User: A phenylalanine on a loop of my target is ringed by side chains from a 91-residue minibinder. The target is a reverse transcriptase zinc-binding domain-containing protein from Ixodidae, the hard ticks, possibly just one domain of it.

Target sequence: MIVQPGVKTFFFQLHTGTVLVKTWMAEKGLFVPWGTDCSLCKKPETIEHVFIECSDAVFFWNILQRTLKKDLPINARGIRFLPVVNDDGVPFDILMLLGLHGIWKSRMAVHHNDVDAKPVRQYFHEDVLTSLEVHKAQPCVPQWVPRVEAVLHMKPI

Starting binder: SEKEKMIKKLLKTIVFYLEMMIEKVKQKKGDIEDSYEEFKEAVKEGRDPEKQAKLFLTEVKYIISDARDDLKFYSSFLIATIKKLKKVLKQ

In silico complex, binder last:
């Protein structure tokens, strides 16, 4: 899977269950400022909560699935293994991964000043633009590149 | 004592957040070095040097932005942990 280095590292951590969510840090005996509950709600900040259950994630996935006209496997197995079928020349697995990374970047920003935090869809958009630029520099530009540009341009996030 | 346990936990946590910041910087340095090697290989294979240089710069810009986000995350937790330690030591 050809993605930016930071996204590749993130996926490895997500796949192995080692993303540094607050409940994981507490389980390792670390002090977690402000507790282990999600800062956006009172539920524990677990991997499943961050990427599947929290309202910011749910809102983003609803928008993305409507934009792509594709049901994504937004569940515990789906976020770890990306078992989505790529069809119509669109790499839905890469787009789902960039969505997961956008959610995580937004979560990390929440622990700062709210002024610095961006919505999930903005982080996703930035990741997509970077990935497109990487692939446009290849000698043979993959056919999915113009397809993704068309889909995302026609339905701005 | 409970105070002593809390101080040990806070010190362990401070070291952890500092180690994570260092590890992220090392990781990002490695990511930039890997990107540069890919640039050199692409030019050796006859690909357009100007296009490959622009790709390298795009990747570096992304890596630096990502590093800033990671460091903001850990420094925010580090600062809060240090504030907690100062409070506990004053009791």

How do they fit together?

Expert: Nothing here is measured; all structures and effects on binding are computed predictions. That residue is the target's Phe31, which both binder helices touch. Helix 1 follows its loop, while helix 2 also reaches the target's Trp34, Lys105, His111 and Val134. Each round tests a mutation against the reference, the best design so far.

User: Is Phe73Tyr a gain or a loss for binding, in your view?

Expert: A predicted gain, so it enters the reference. On helix 2, Phe73 rests against the target's Met108 and His111. Tyrosine keeps those contacts and adds the target's His112, through packing and a hydrogen bond from the binder's backbone. Binder Ser76 gains a hydrogen bond to target His111, though binder Asp69 stops packing against target Lys105. The benefit may come from a closer fit along the histidines.

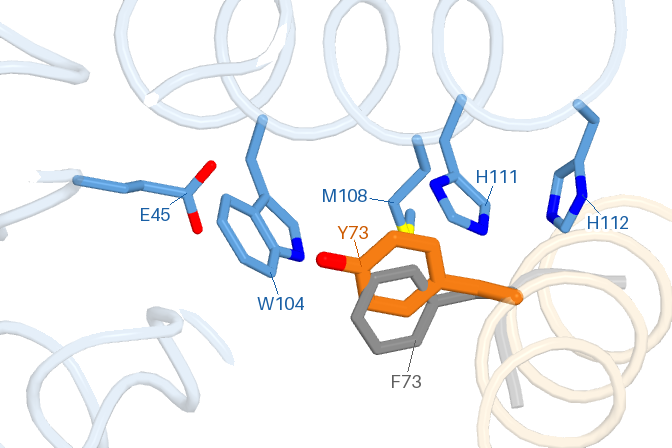
Phe73Tyr, with the old side chain gray, the new one orange, and target residues including Met108, His111 and His112 blue. Dashes in these pictures mark polar contacts in a single prediction; the discussion ignores those that don't recur across predictions.

User: Suppose someone swaps in Asp31Glu. Is that an upgrade?

Expert: No, more of a wash in the predictions. Both acids sit on helix 1 against the target's Pro5. The longer glutamate also hydrogen bonds to the target's Thr9, without evident benefit, so Asp31 stays.

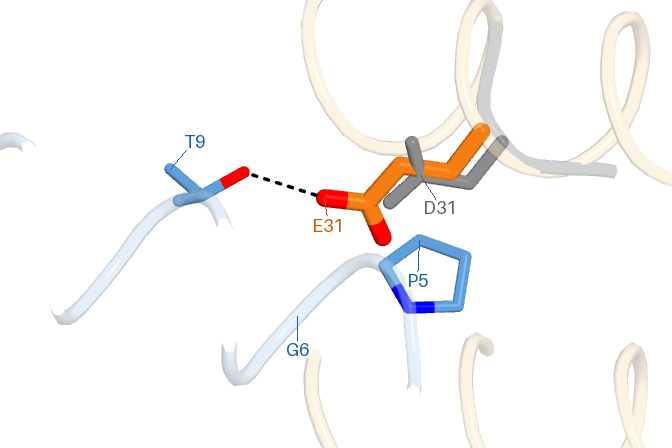
Asp31Glu beside the target's Pro5, Gly6 and Thr9.

User: Would Lys72Arg be a gain or a loss for binding?

Expert: Neither one, as modelled. Lys72, on helix 2, lies against the target's His112 and hydrogen bonds to it through its own backbone. Arginine keeps the packing but trades that bond for a salt bridge to the target's Asp114. The exchange may simply be even, and lysine remains.

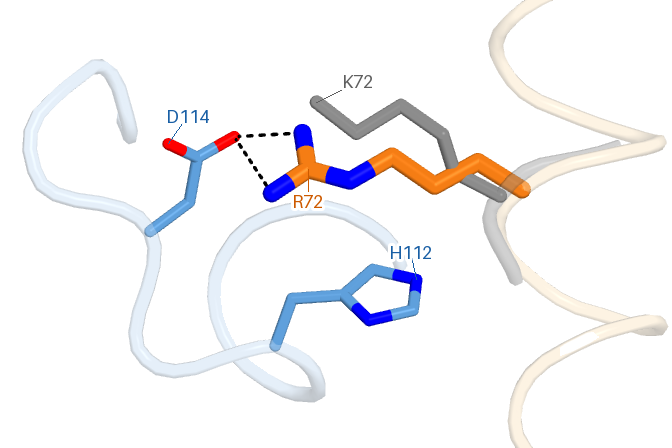
Lys72Arg with the target's His112 and Asp114.

User: Do you read Gln52Phe as a gain or a loss?

Expert: Seemingly neither; the computed result is level. This helix 2 glutamine only grazes the target's Ala137, as does phenylalanine, and binder Lys72 loses its backbone bond to target His112. The ring probably has too little surface within reach to bury itself against. The reference holds.

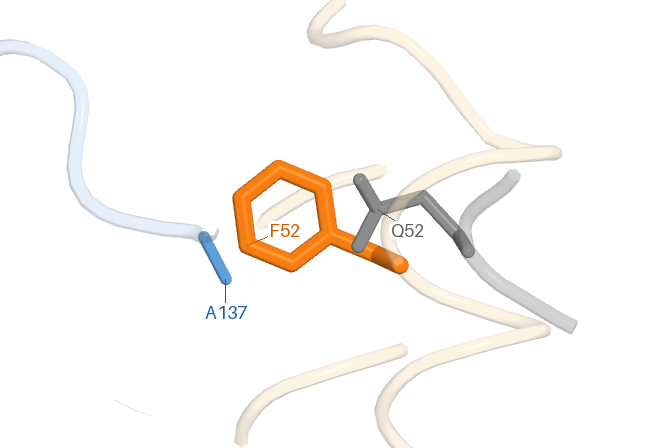
Gln52Phe near the target's Ala137.

User: Would swapping in Thr13Ile be an upgrade?

Expert: No, a large predicted downgrade, and Thr13 stays. From helix 1, threonine nestles against the target's Leu30 and Phe31 and hydrogen bonds to the Phe31 backbone. Isoleucine preserves the packing but has no hydroxyl for that bond. Binder Tyr17 picks up target Leu30, but the binder's Lys9 and Leu10 come off Phe31, and its Lys12 loses a hydrogen bond to the backbone of target Lys28. This suggests that the small, polar threonine holds this stretch of helix in register with the loop.

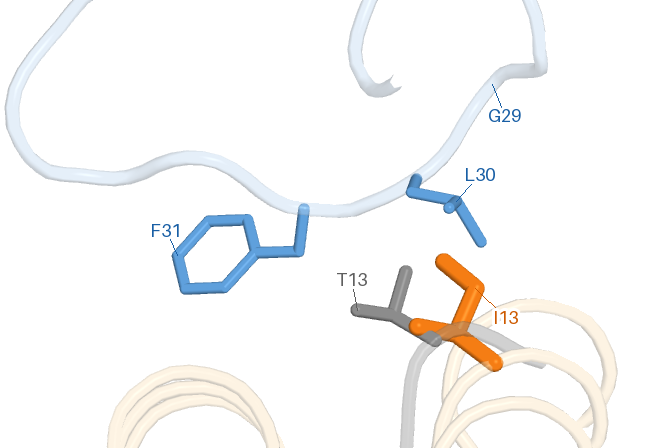
Thr13Ile against the target's Gly29, Leu30 and Phe31.

User: Would Ala80Glu be a gain or a loss?

Expert: Neither is predicted. Alanine on helix 2 touches the target's Pro33 and Trp34, and glutamate does the same, presumably through its methylene groups. Binder Gln27 also meets target Thr9, but the reference is unchanged.

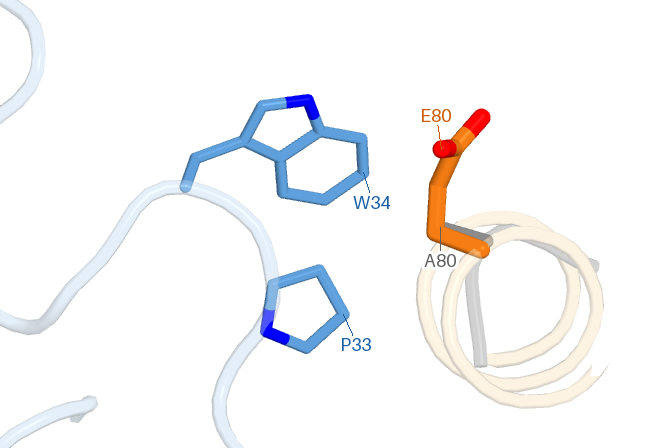
Ala80Glu beside the target's Pro33 and Trp34.

User: And how do you judge Ala80Tyr, gain or loss?

Expert: Seemingly a wash, going by the model. Tyrosine meets the same target pair, Pro33 and Trp34, and finds no further partner. With small, acidic and aromatic side chains faring alike, the position looks permissive. Alanine stays.

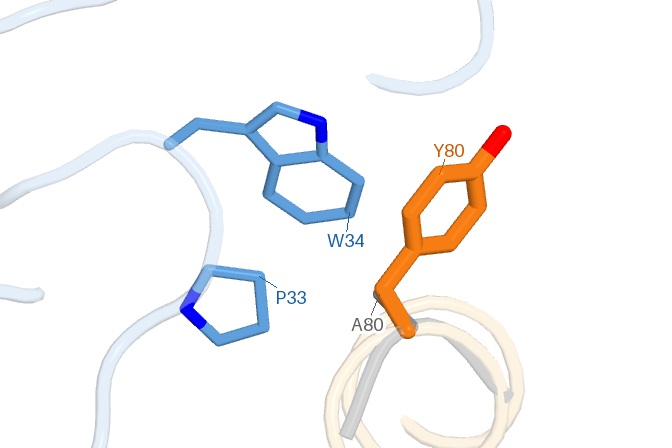
Ala80Tyr with the target's Pro33 and Trp34.

User: Suppose Tyr74Glu goes in. Is that an upgrade for binding?

Expert: No, expected binding is about the same, so Tyr74 is kept. Either side chain reaches from helix 2 to the target's Leu20. With glutamate, binder Tyr73 gains a hydrogen bond to the Leu20 backbone and contact with target Trp104. Meanwhile binder Phe16 leaves Leu20, and the binder's Lys12 and Lys72 lose their hydrogen bonds to the target's Lys28 and His112. These shifts may cancel.

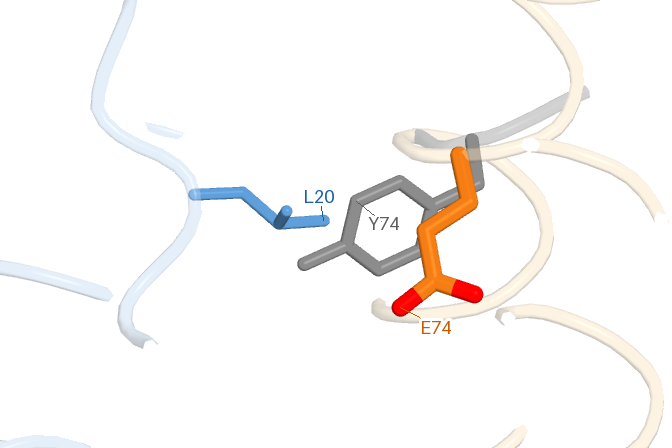
Tyr74Glu next to the target's Leu20.

User: Is Lys9Val a gain or a loss?

Expert: Neither one, by prediction. The long lysine on helix 1 leans on the target's Phe31, whereas the shorter valine merely brushes it and nearby Gly29. That packing appears dispensable, though the reference keeps Lys9.

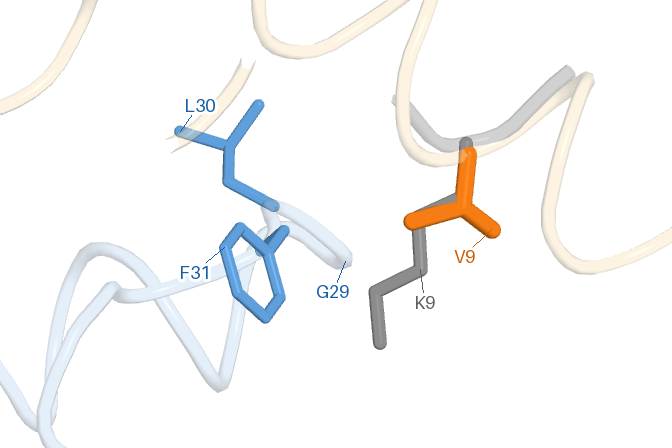
Lys9Val near the target's Gly29, Leu30 and Phe31.

User: In your view, does Thr58His help or hurt?

Expert: Seemingly neither; it computes as a wash. In the current reference, Thr58 on helix 2 only skims the target's Glu133. Histidine instead packs against and hydrogen bonds to the target's Thr130, while binder Glu59 loses contact with target Val134. One contact perhaps pays for another, and threonine remains.

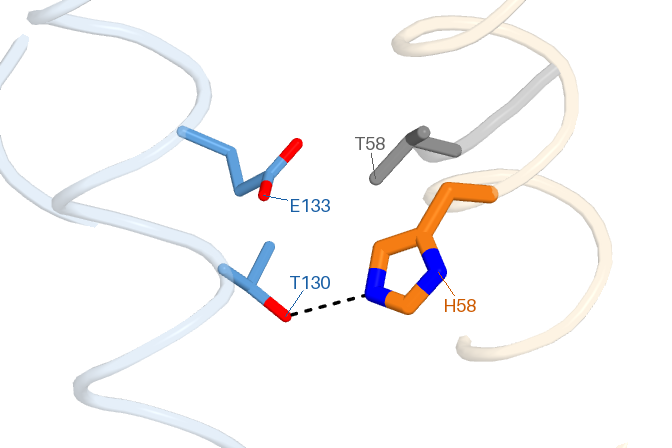
Thr58His with the target's Thr130 and Glu133.

User: If someone puts in Lys9Ile, is that an upgrade?

Expert: No, a modelled wash, and it is not carried forward. Like valine, isoleucine gives up lysine's packing and scarcely reaches the target's Gly29 and Phe31. Binder Phe16 also leaves target Leu20, and binder Lys72 loses its backbone bond to target His112. Neither branched hydrophobic residue seems able to exploit the nearby ring.

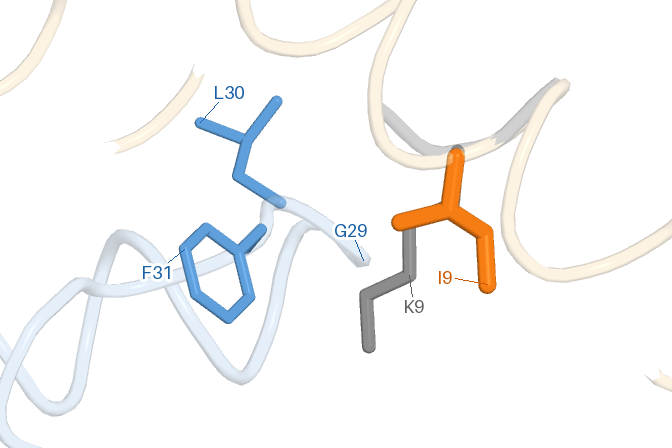
Lys9Ile near the target's Gly29, Leu30 and Phe31.

User: Would Ser35Lys be a gain or a loss for binding?

Expert: A computed gain, and it joins Tyr73 in the reference. Serine on helix 1 has no lasting contact with the target, but lysine reaches the target's Pro5. No salt bridge appears for it, so its long hydrocarbon stem may matter more than its charge.

Elsewhere, binder Arg47 hydrogen bonds to target Gln138, and the binder's Tyr62 and Asp69 settle against the target's Asp127 and Lys105, respectively. The binder's Lys72 and Tyr73 lose their backbone bonds to target His112. The benefit could therefore reflect a wider adjustment in fit.

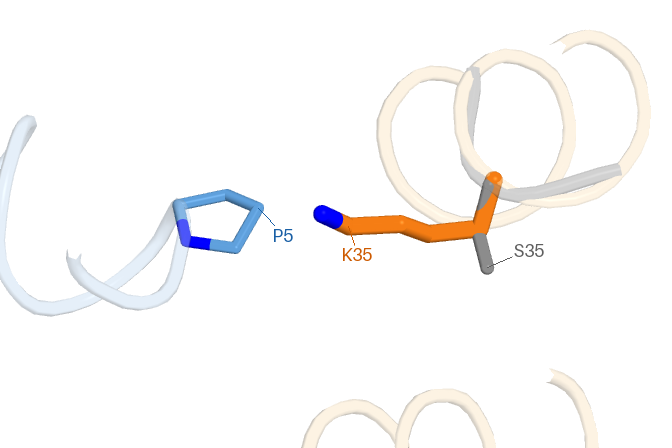
Ser35Lys beside the target's Pro5.

User: Do you see Lys84Glu as a gain or a loss?

Expert: Seemingly neither, on the predictions. Both residues lie against the target's Phe31 from helix 2. Since reversing the charge changes little, the contact probably relies on the carbon stem they share. Lys84 stays.

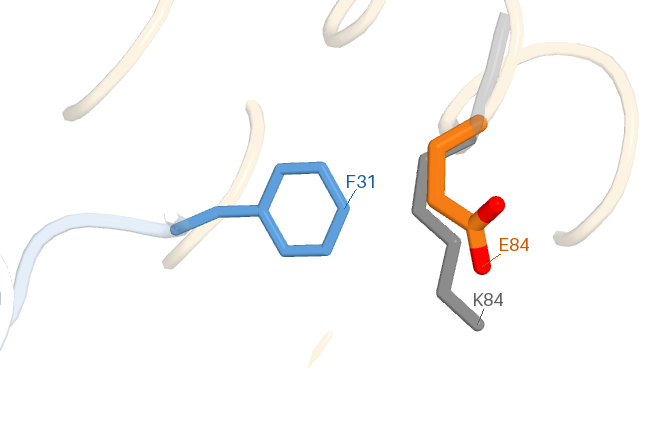
Lys84Glu against the target's Phe31.

User: Suppose someone swaps in Tyr17Trp. Would that be an upgrade?

Expert: Yes, a predicted upgrade, and the reference takes it on. Tyrosine on helix 1 touches the target's Met25 and hydrogen bonds to the backbone of its Phe31. Tryptophan gives up that bond but spans the target's Leu20 and Met25. Binder Tyr73 also gains contact with Met25 and a hydrogen bond to the Leu20 backbone.

In exchange, the binder's Phe16 and Met20 leave target Leu20, and binder Arg47 loses its bond to target Gln138. The broader indole ring plausibly covers this hydrophobic patch well enough to outweigh those losses.

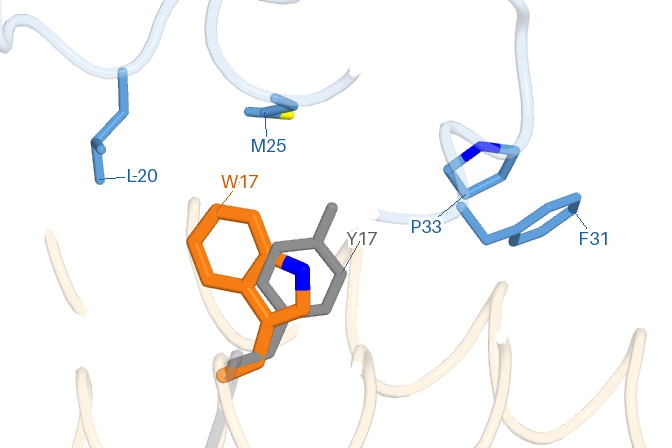
Tyr17Trp among the target's Leu20, Met25, Phe31 and Pro33.

User: Would Tyr62Ser be a gain or a loss?

Expert: Neither one, as computed. Tyrosine on helix 2 covers the target's Gln4, Asp127 and Thr130 and hydrogen bonds to Asp127. Serine hardly reaches Gln4 and Thr130. Binder Glu59 also loses its bond to Gln4, while binder Ile63 gains contact with target Pro5. The contacts do not explain why so much can go at so little cost. Tyr62 is retained.

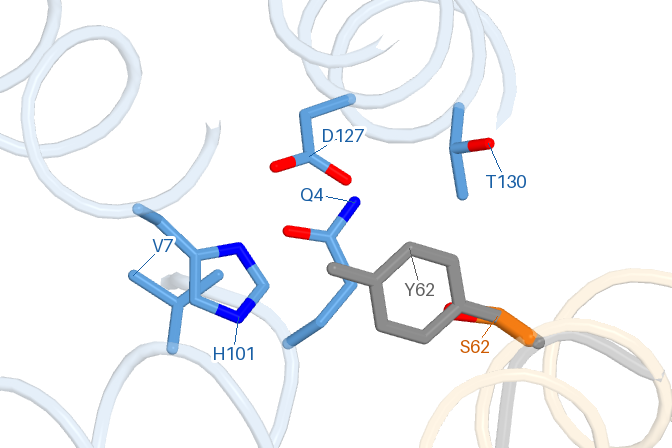
Tyr62Ser with target residues including Gln4, Asp127 and Thr130.

User: On the present reference, do you take Lys72Arg for a gain or a loss?

Expert: Seemingly neither; the prediction is again a wash. Here lysine already lies against the target's His112 and forms a salt bridge with its Asp114. Arginine reproduces both, so either positive side chain appears to serve, and lysine stays.

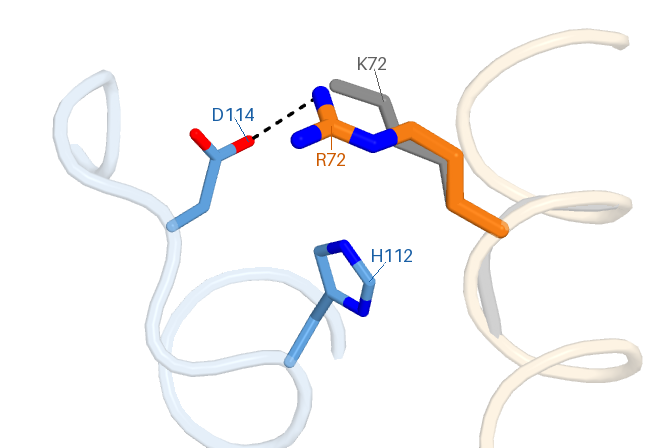
Lys72Arg beside the target's His112 and Asp114.

User: Which design ranks highest overall?

Expert: The one with Tyr17Trp + Ser35Lys + Phe73Tyr. It is predicted to bind far better than the start, and its interface is modelled with confidence.

Its sequence: SEKEKMIKKLLKTIVFWLEMMIEKVKQKKGDIEDKYEEFKEAVKEGRDPEKQAKLFLTEVKYIISDARDDLKYYSSFLIATIKKLKKVLKQ

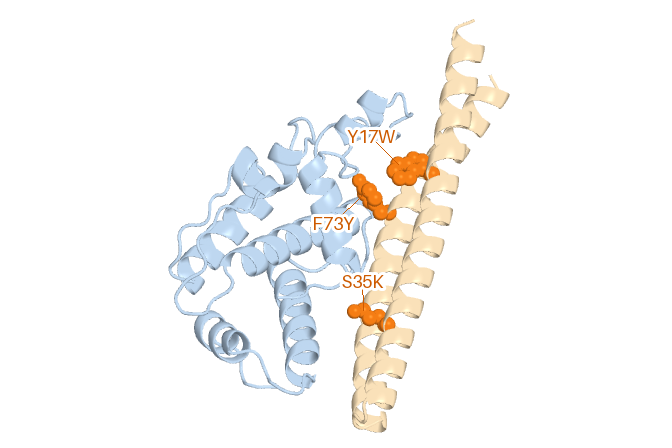
The whole final complex, with the target pale blue, the binder pale orange, and the side chains that differ from the start as orange spheres.

User: What does this target want from a binder?

Expert: The predictions favor threonine at binder position 13, hydrogen bonded to the backbone of target Phe31. They favor large aromatics over the target's Leu20 and Met25: tryptophan at 17, and tyrosine at 73, which bonds to the Leu20 backbone and also meets the target's Trp104, Met108 and His111. At 35 they favor lysine, apparently for its reach to target Pro5.

Binder Phe77 against target Pro33 and Trp34, and the salt bridges from binder Asp66 and Asp69 to target Lys105, appear in both the starting and final models, though no round tests them.

Binder positions 9, 31, 52, 58, 62, 72, 74, 80 and 84 tolerate the mutations tried without improving, so an extra hydrogen bond or a bigger side chain is not enough in itself. What the predictions warn against is trading the hydroxyl at 13 for hydrophobic bulk, as isoleucine does.